The target was a polymerase nucleotidyl transferase domain-containing protein from Paenibacillus.

Target sequence: MMKSVLSDILLTPDKLLLHRELLEEIGKFITQEILNHPLLQEDRQRVSIILDGSTALGVVDGQSDVDIIIICEDESYNSINHRFEEAGLIPEHSSFFMDLRLPSGKTGHYTLHKISDIKEALMSGDMEWLWNASVSYIYYDQLDLKSIFHSYVPLQPEVLMKFRKNSYIQLRSYARSLDNPVVRGDAFPILFLAVSLYKEALRCAITIEGYPYPYDKWLVPVAQQTVVGRKILECAGDFWSYLREDESFAPMYQEDNNFVKMEKQFRKILLEEFRLRGIDEPWLIEWWKFLEE

Starting minibinder: GDGAEEFAEELLEEAEFFLDDDDEDNEFLLEKQIKVAEDMLEAMREALRKNPNSAKGSKFARVYKKLEEKYERLEEKQ

All structures and binding outcomes here are computer predictions, not measurements.

The first variant changed the binder's Q to F at position 33, in helix 2, where the glutamine rested against the target's I285. The result was a large predicted loss. The binder could no longer be placed reliably, perhaps because a rigid ring did not fit beside I285.

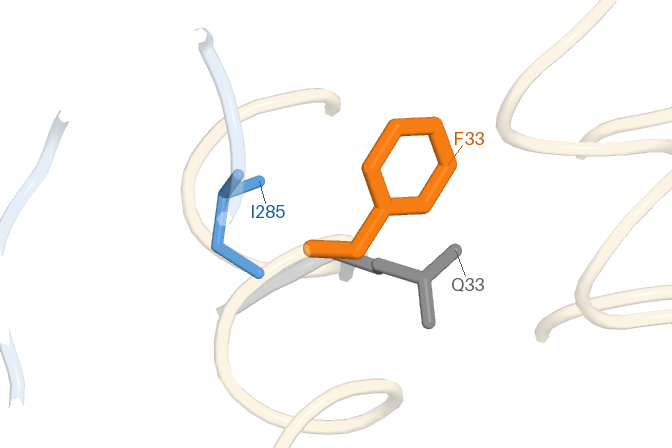
Q to F at position 33 beside the target's I285, with the old side chain gray, the new one orange and the target blue. Each close-up shows one of several predicted models, with close polar atoms joined by dashes; some don't hold up in repeat predictions, and the text doesn't count them.

Next came F to I at position 28, a loop residue that lay against the target's R275 and L284. Predicted binding hardly moved, and the starting design remained the current lead. Isoleucine met the target's L271, E272 and R275, apparently trading one set of contacts for a comparable one.

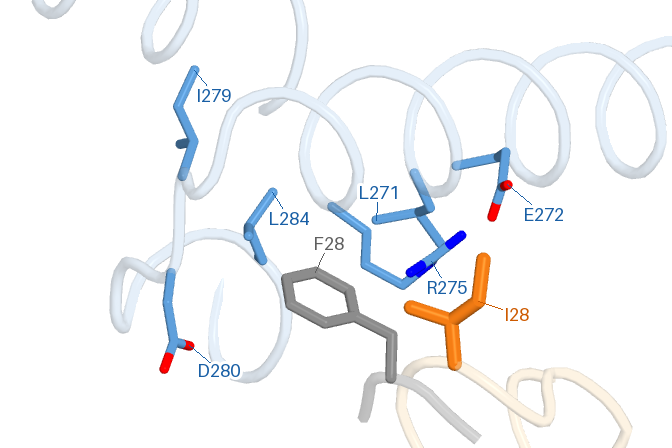
F to I at position 28, with the target's L271, E272, R275 and L284.

In helix 1, E to R at position 14 replaced a glutamate that grazed the target's W288 and K289. The modelled interaction got weaker. No dependable bound structure emerged, though a positive charge near K289 may have been unwelcome.

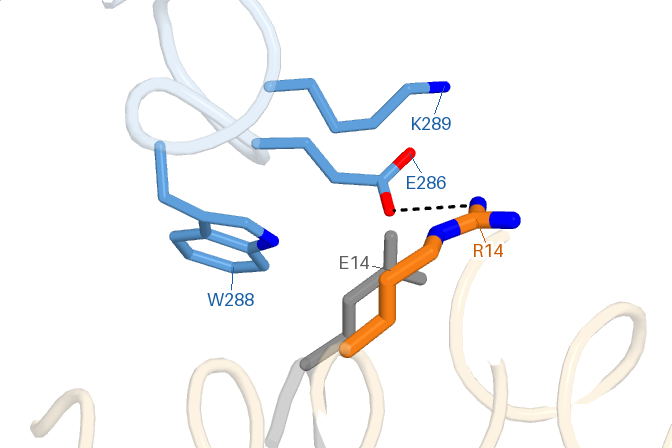
E to R at position 14, with the target's E286, W288 and K289.

Another variant paired E to L at position 14, by the target's W288 and K289, with F to Y at position 17, where the ring contacted the target's R176, W287 and W288. Together they gave a predicted loss. The binder's placement was uncertain, and neither edit could be singled out.

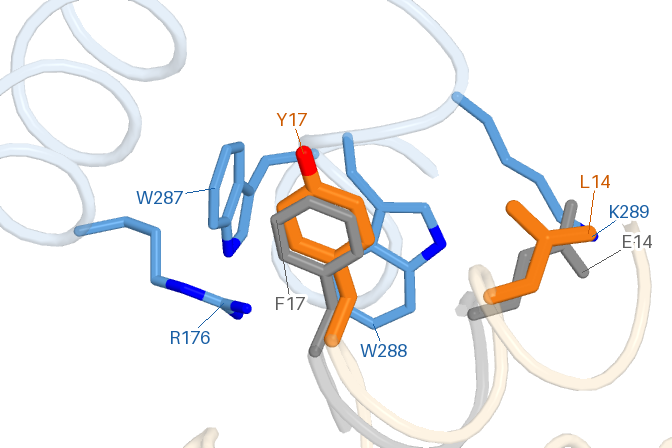
E to L at position 14 and F to Y at position 17, with the target's R176, W287, W288 and K289.

In helix 2, K to R at position 32 altered a lysine that touched the target's I285 and formed a salt bridge with its D280. This brought a predicted gain, and the variant became the current lead. Arginine kept the bridge and the I285 contact, hydrogen bonded to the D280 backbone and reached the target's E281 and P282. The binder's V36 also picked up I285. Arginine's broad, flat tip, rich in hydrogen bond donors, probably let it engage side chain and backbone at once.

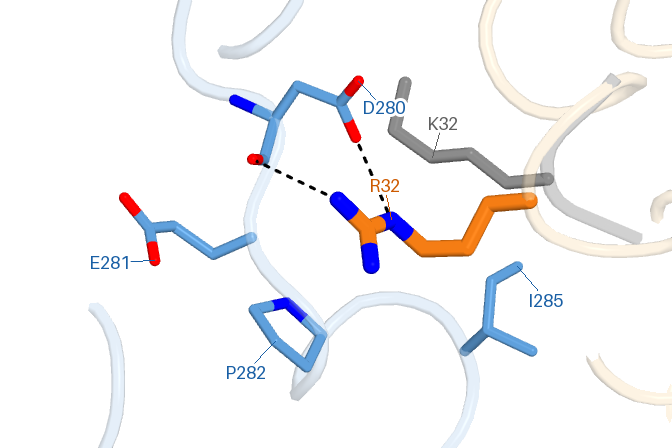
K to R at position 32, with the target's D280, E281, P282 and I285.

F to E at position 17 was then combined with R to I at position 32, replacing the ring on the target's R176, W287 and W288 and the arginine that held its D280. The modelled interaction became far weaker, with no trustworthy pose. Isoleucine cannot form a salt bridge, and glutamate may be costly to bury against tryptophans, so either edit could have contributed.

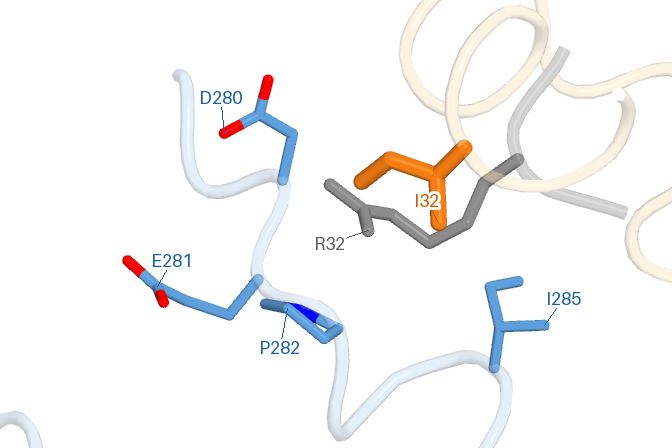
R to I at position 32, with the target's D280, E281, P282 and I285.

On its own, F to N at position 17 took the same ring away from the target's R176, W287 and W288. Predicted binding was about level, and the current lead stayed. Asparagine still touched both tryptophans and added a hydrogen bond to R176, which may have offset its smaller surface.

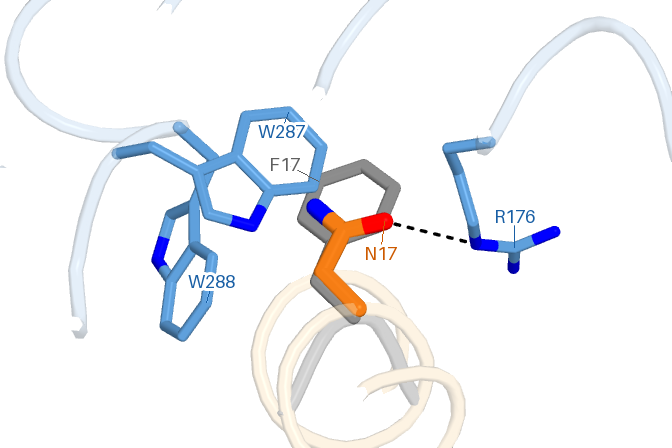
F to N at position 17, with the target's R176, W287 and W288.

The next variant joined F to M at position 28 with V to S at position 36. In the current lead, F28 touched the target's R275, D280 and L284, while V36, in helix 2, touched its I285 and E286. A predicted loss followed. Methionine kept R275 and D280 but not L284, and serine hydrogen bonded to E286 but left I285. The binder's D23 also lost its salt bridge to the target's R172. Reduced hydrophobic contact was a plausible cause, though this variant could not separate the edits.

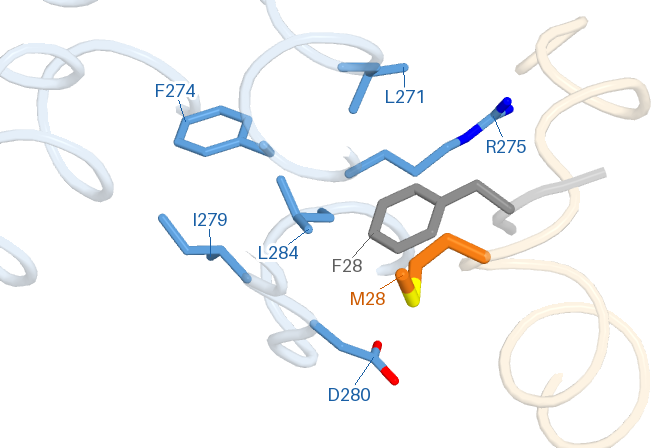
F to M at position 28, with the target's R275, D280 and L284.

In the loop, D to W at position 21 replaced an aspartate that bridged to the target's R172 and R267. The modelled interaction weakened sharply, leaving no reliable placement. A bulky, neutral ring was probably a poor substitute for a small acid beside two arginines.

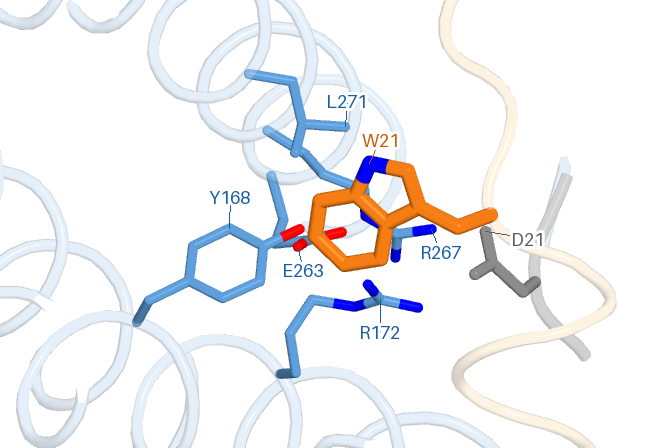
D to W at position 21, laid onto the earlier design's pose, with the target's Y168, R172, E263 and R267.

F to M at position 28 was then tried alone, again removing the ring from the target's R275, D280 and L284. Predicted binding held steady, and the edit was not kept. Methionine lay along the target's R275, G278, I279 and D280, while the binder's D21 lost its salt bridges and its E16 and D20 gained others. This tolerance suggested that the earlier paired loss involved serine at position 36, alone or in combination.

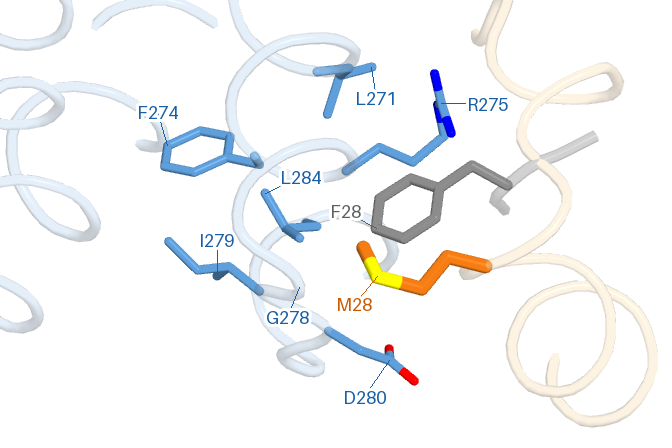
F to M at position 28, with the target's R275, G278, I279 and D280.

E to S at position 14 shortened a side chain that, in the current lead, leaned on the target's W288. There was no real predicted change, so glutamate stayed. Serine hydrogen bonded to W288, suggesting that a negative charge was not essential here.

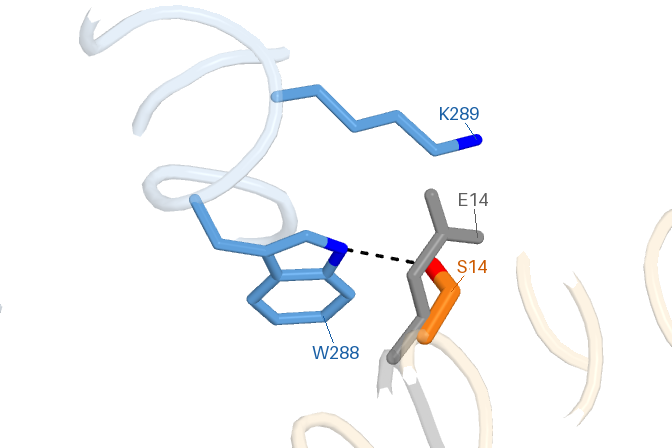
E to S at position 14, with the target's W288 and K289.

F to L at position 28 came together with R to K at position 32. The ring had touched the target's R275, D280 and L284, and the arginine its D280, E281, P282 and I285. The predicted loss was large. Leucine met only the target's E272 and R275, while lysine kept the salt bridge but gave up the backbone hydrogen bond, E281 and P282. Undoing the earlier gain likely explained part of the drop, with leucine's share unclear.

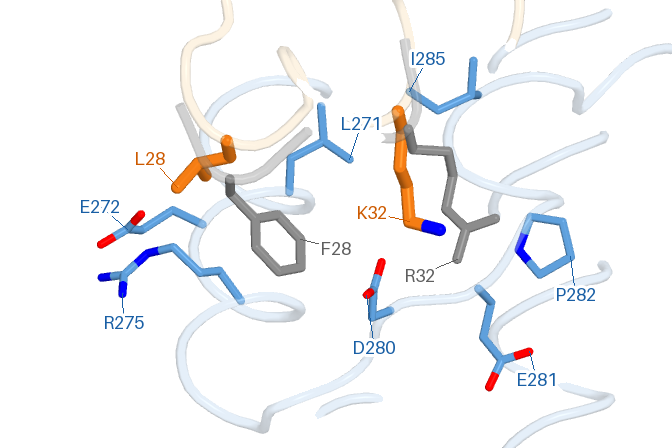
F to L at position 28 and R to K at position 32, with the target's E272, R275, D280 and I285.

E to K at position 14 reversed the charge of the glutamate resting on the target's W288. The modelled interaction came out weaker. Lysine still touched W288, but the binder's D23 lost its bridge to the target's R172. As with arginine, repulsion from the target's K289 was a possible cause, consistent with neutral serine being tolerated.

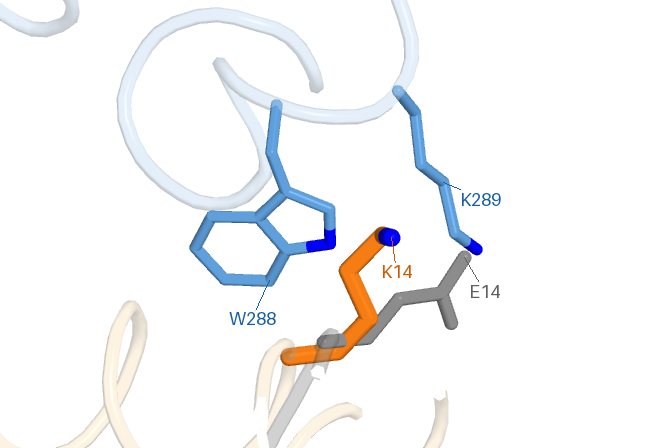
E to K at position 14, with the target's W288 and K289.

V to H at position 36 replaced the valine nestled against the target's I285 and E286. It produced a steep predicted loss. No convincing pose remained to explain it, but the larger, more polar ring may have suited this spot poorly.

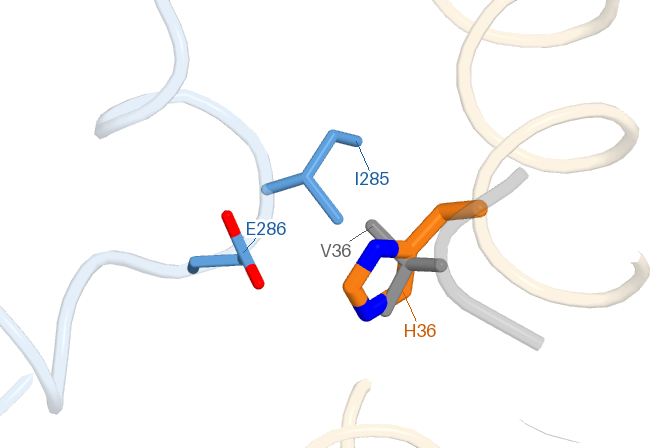
V to H at position 36, with the target's I285 and E286.

L to I at position 29 reshaped a loop residue lying on the target's L271, L284 and I285. The modelled interaction got much weaker. Isoleucine retained L271 and I285 but missed L284, and the binder's neighbouring F28 shifted its contacts from the target's D280 to E272. The two side chains have the same atoms, so branching closer to the backbone probably disturbed the loop's fit.

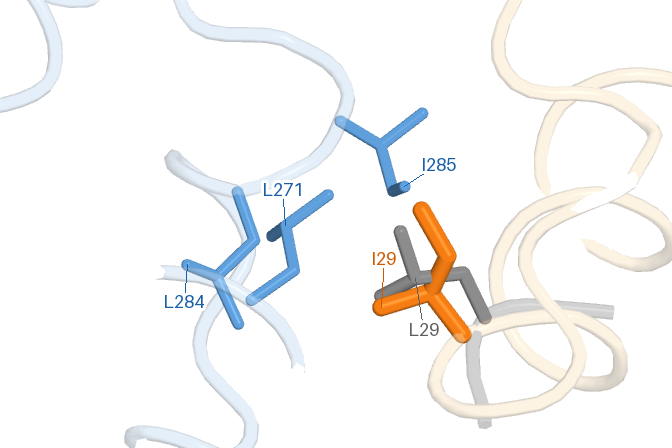
L to I at position 29, with the target's L271, L284 and I285.

F to N at position 17 returned alongside D to G at position 25. The ring sat on the target's R176, W287 and W288, whereas the loop aspartate had no consistent partner. The pair delivered a large predicted gain and became the current lead. Asparagine again hydrogen bonded to R176 and touched both tryptophans. Glycine only brushed the target's L271, which the binder's F28 now also contacted. Since asparagine alone had changed little, glycine seemed responsible, by itself or with asparagine. The contacts hardly explained so large an effect, but glycine's backbone freedom may have let the loop settle better.

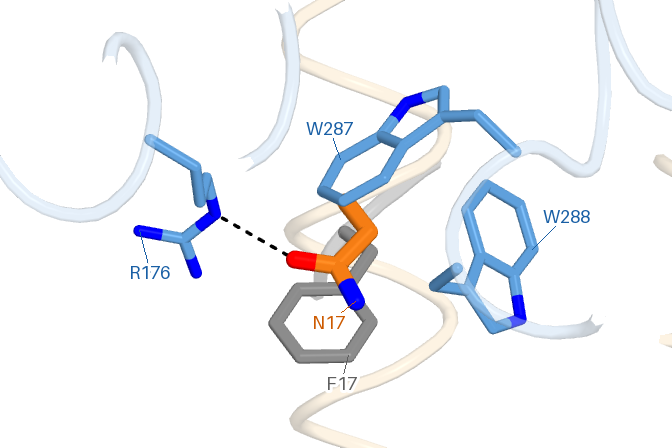
F to N at position 17, with the target's R176, W287 and W288.

N to M at position 26 changed a loop asparagine that just skimmed the target's L271. The modelled interaction grew stronger, and the edit was kept. Methionine made fuller contact with L271, and the binder's E24 gained a salt bridge to the target's K268. A longer, nonpolar side chain likely made a better partner for the leucine.

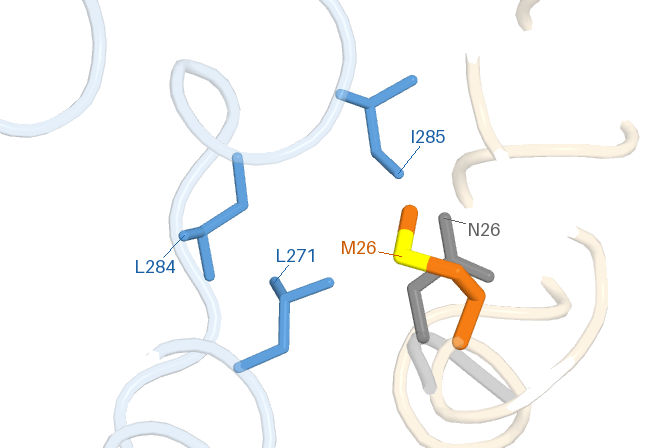
N to M at position 26, with the target's L271, L284 and I285.

That variant was the best overall, with a confidently modelled interface and a large predicted gain over the start. It carried F to N at position 17, D to G at position 25, N to M at position 26 and K to R at position 32.

Final minibinder: GDGAEEFAEELLEEAENFLDDDDEGMEFLLERQIKVAEDMLEAMREALRKNPNSAKGSKFARVYKKLEEKYERLEEKQ

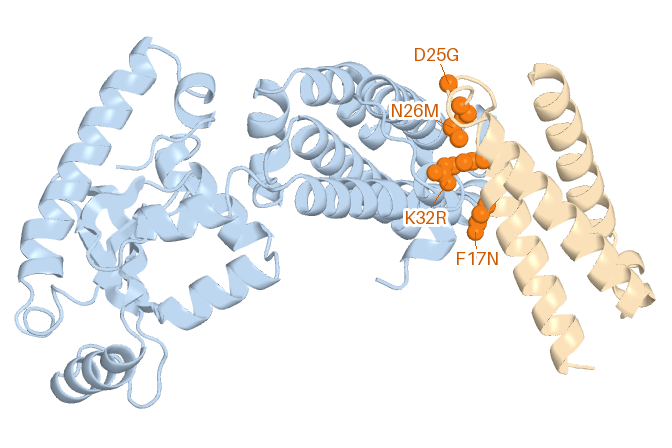
The whole final complex, with the target pale blue, the binder pale orange and side chains that differ from the start as orange spheres.

For this target, the predictions favored well-fitted nonpolar side chains over its L271, L284 and I285. On the binder, that meant methionine at 26, leucine rather than isoleucine at 29, and compact valine at 36. Position 28 was more forgiving, accepting phenylalanine, isoleucine or methionine. Arginine was preferred to lysine at 32, where it engaged both the charge and the backbone of the target's D280. Against the target's W288, the binder kept F18 and M40, with either phenylalanine or asparagine at 17. Glycine at 25 was favored in the company of that asparagine.

The best model also matched binder acids at 16, 20, 21, 22 and 24 to the target's basic R172, R176, K264, R267 and K268. The predictions argued against trading the binder's acid at 21 for tryptophan, placing a positive charge at 14, or introducing rings at 33 and 36 beside the target's I285.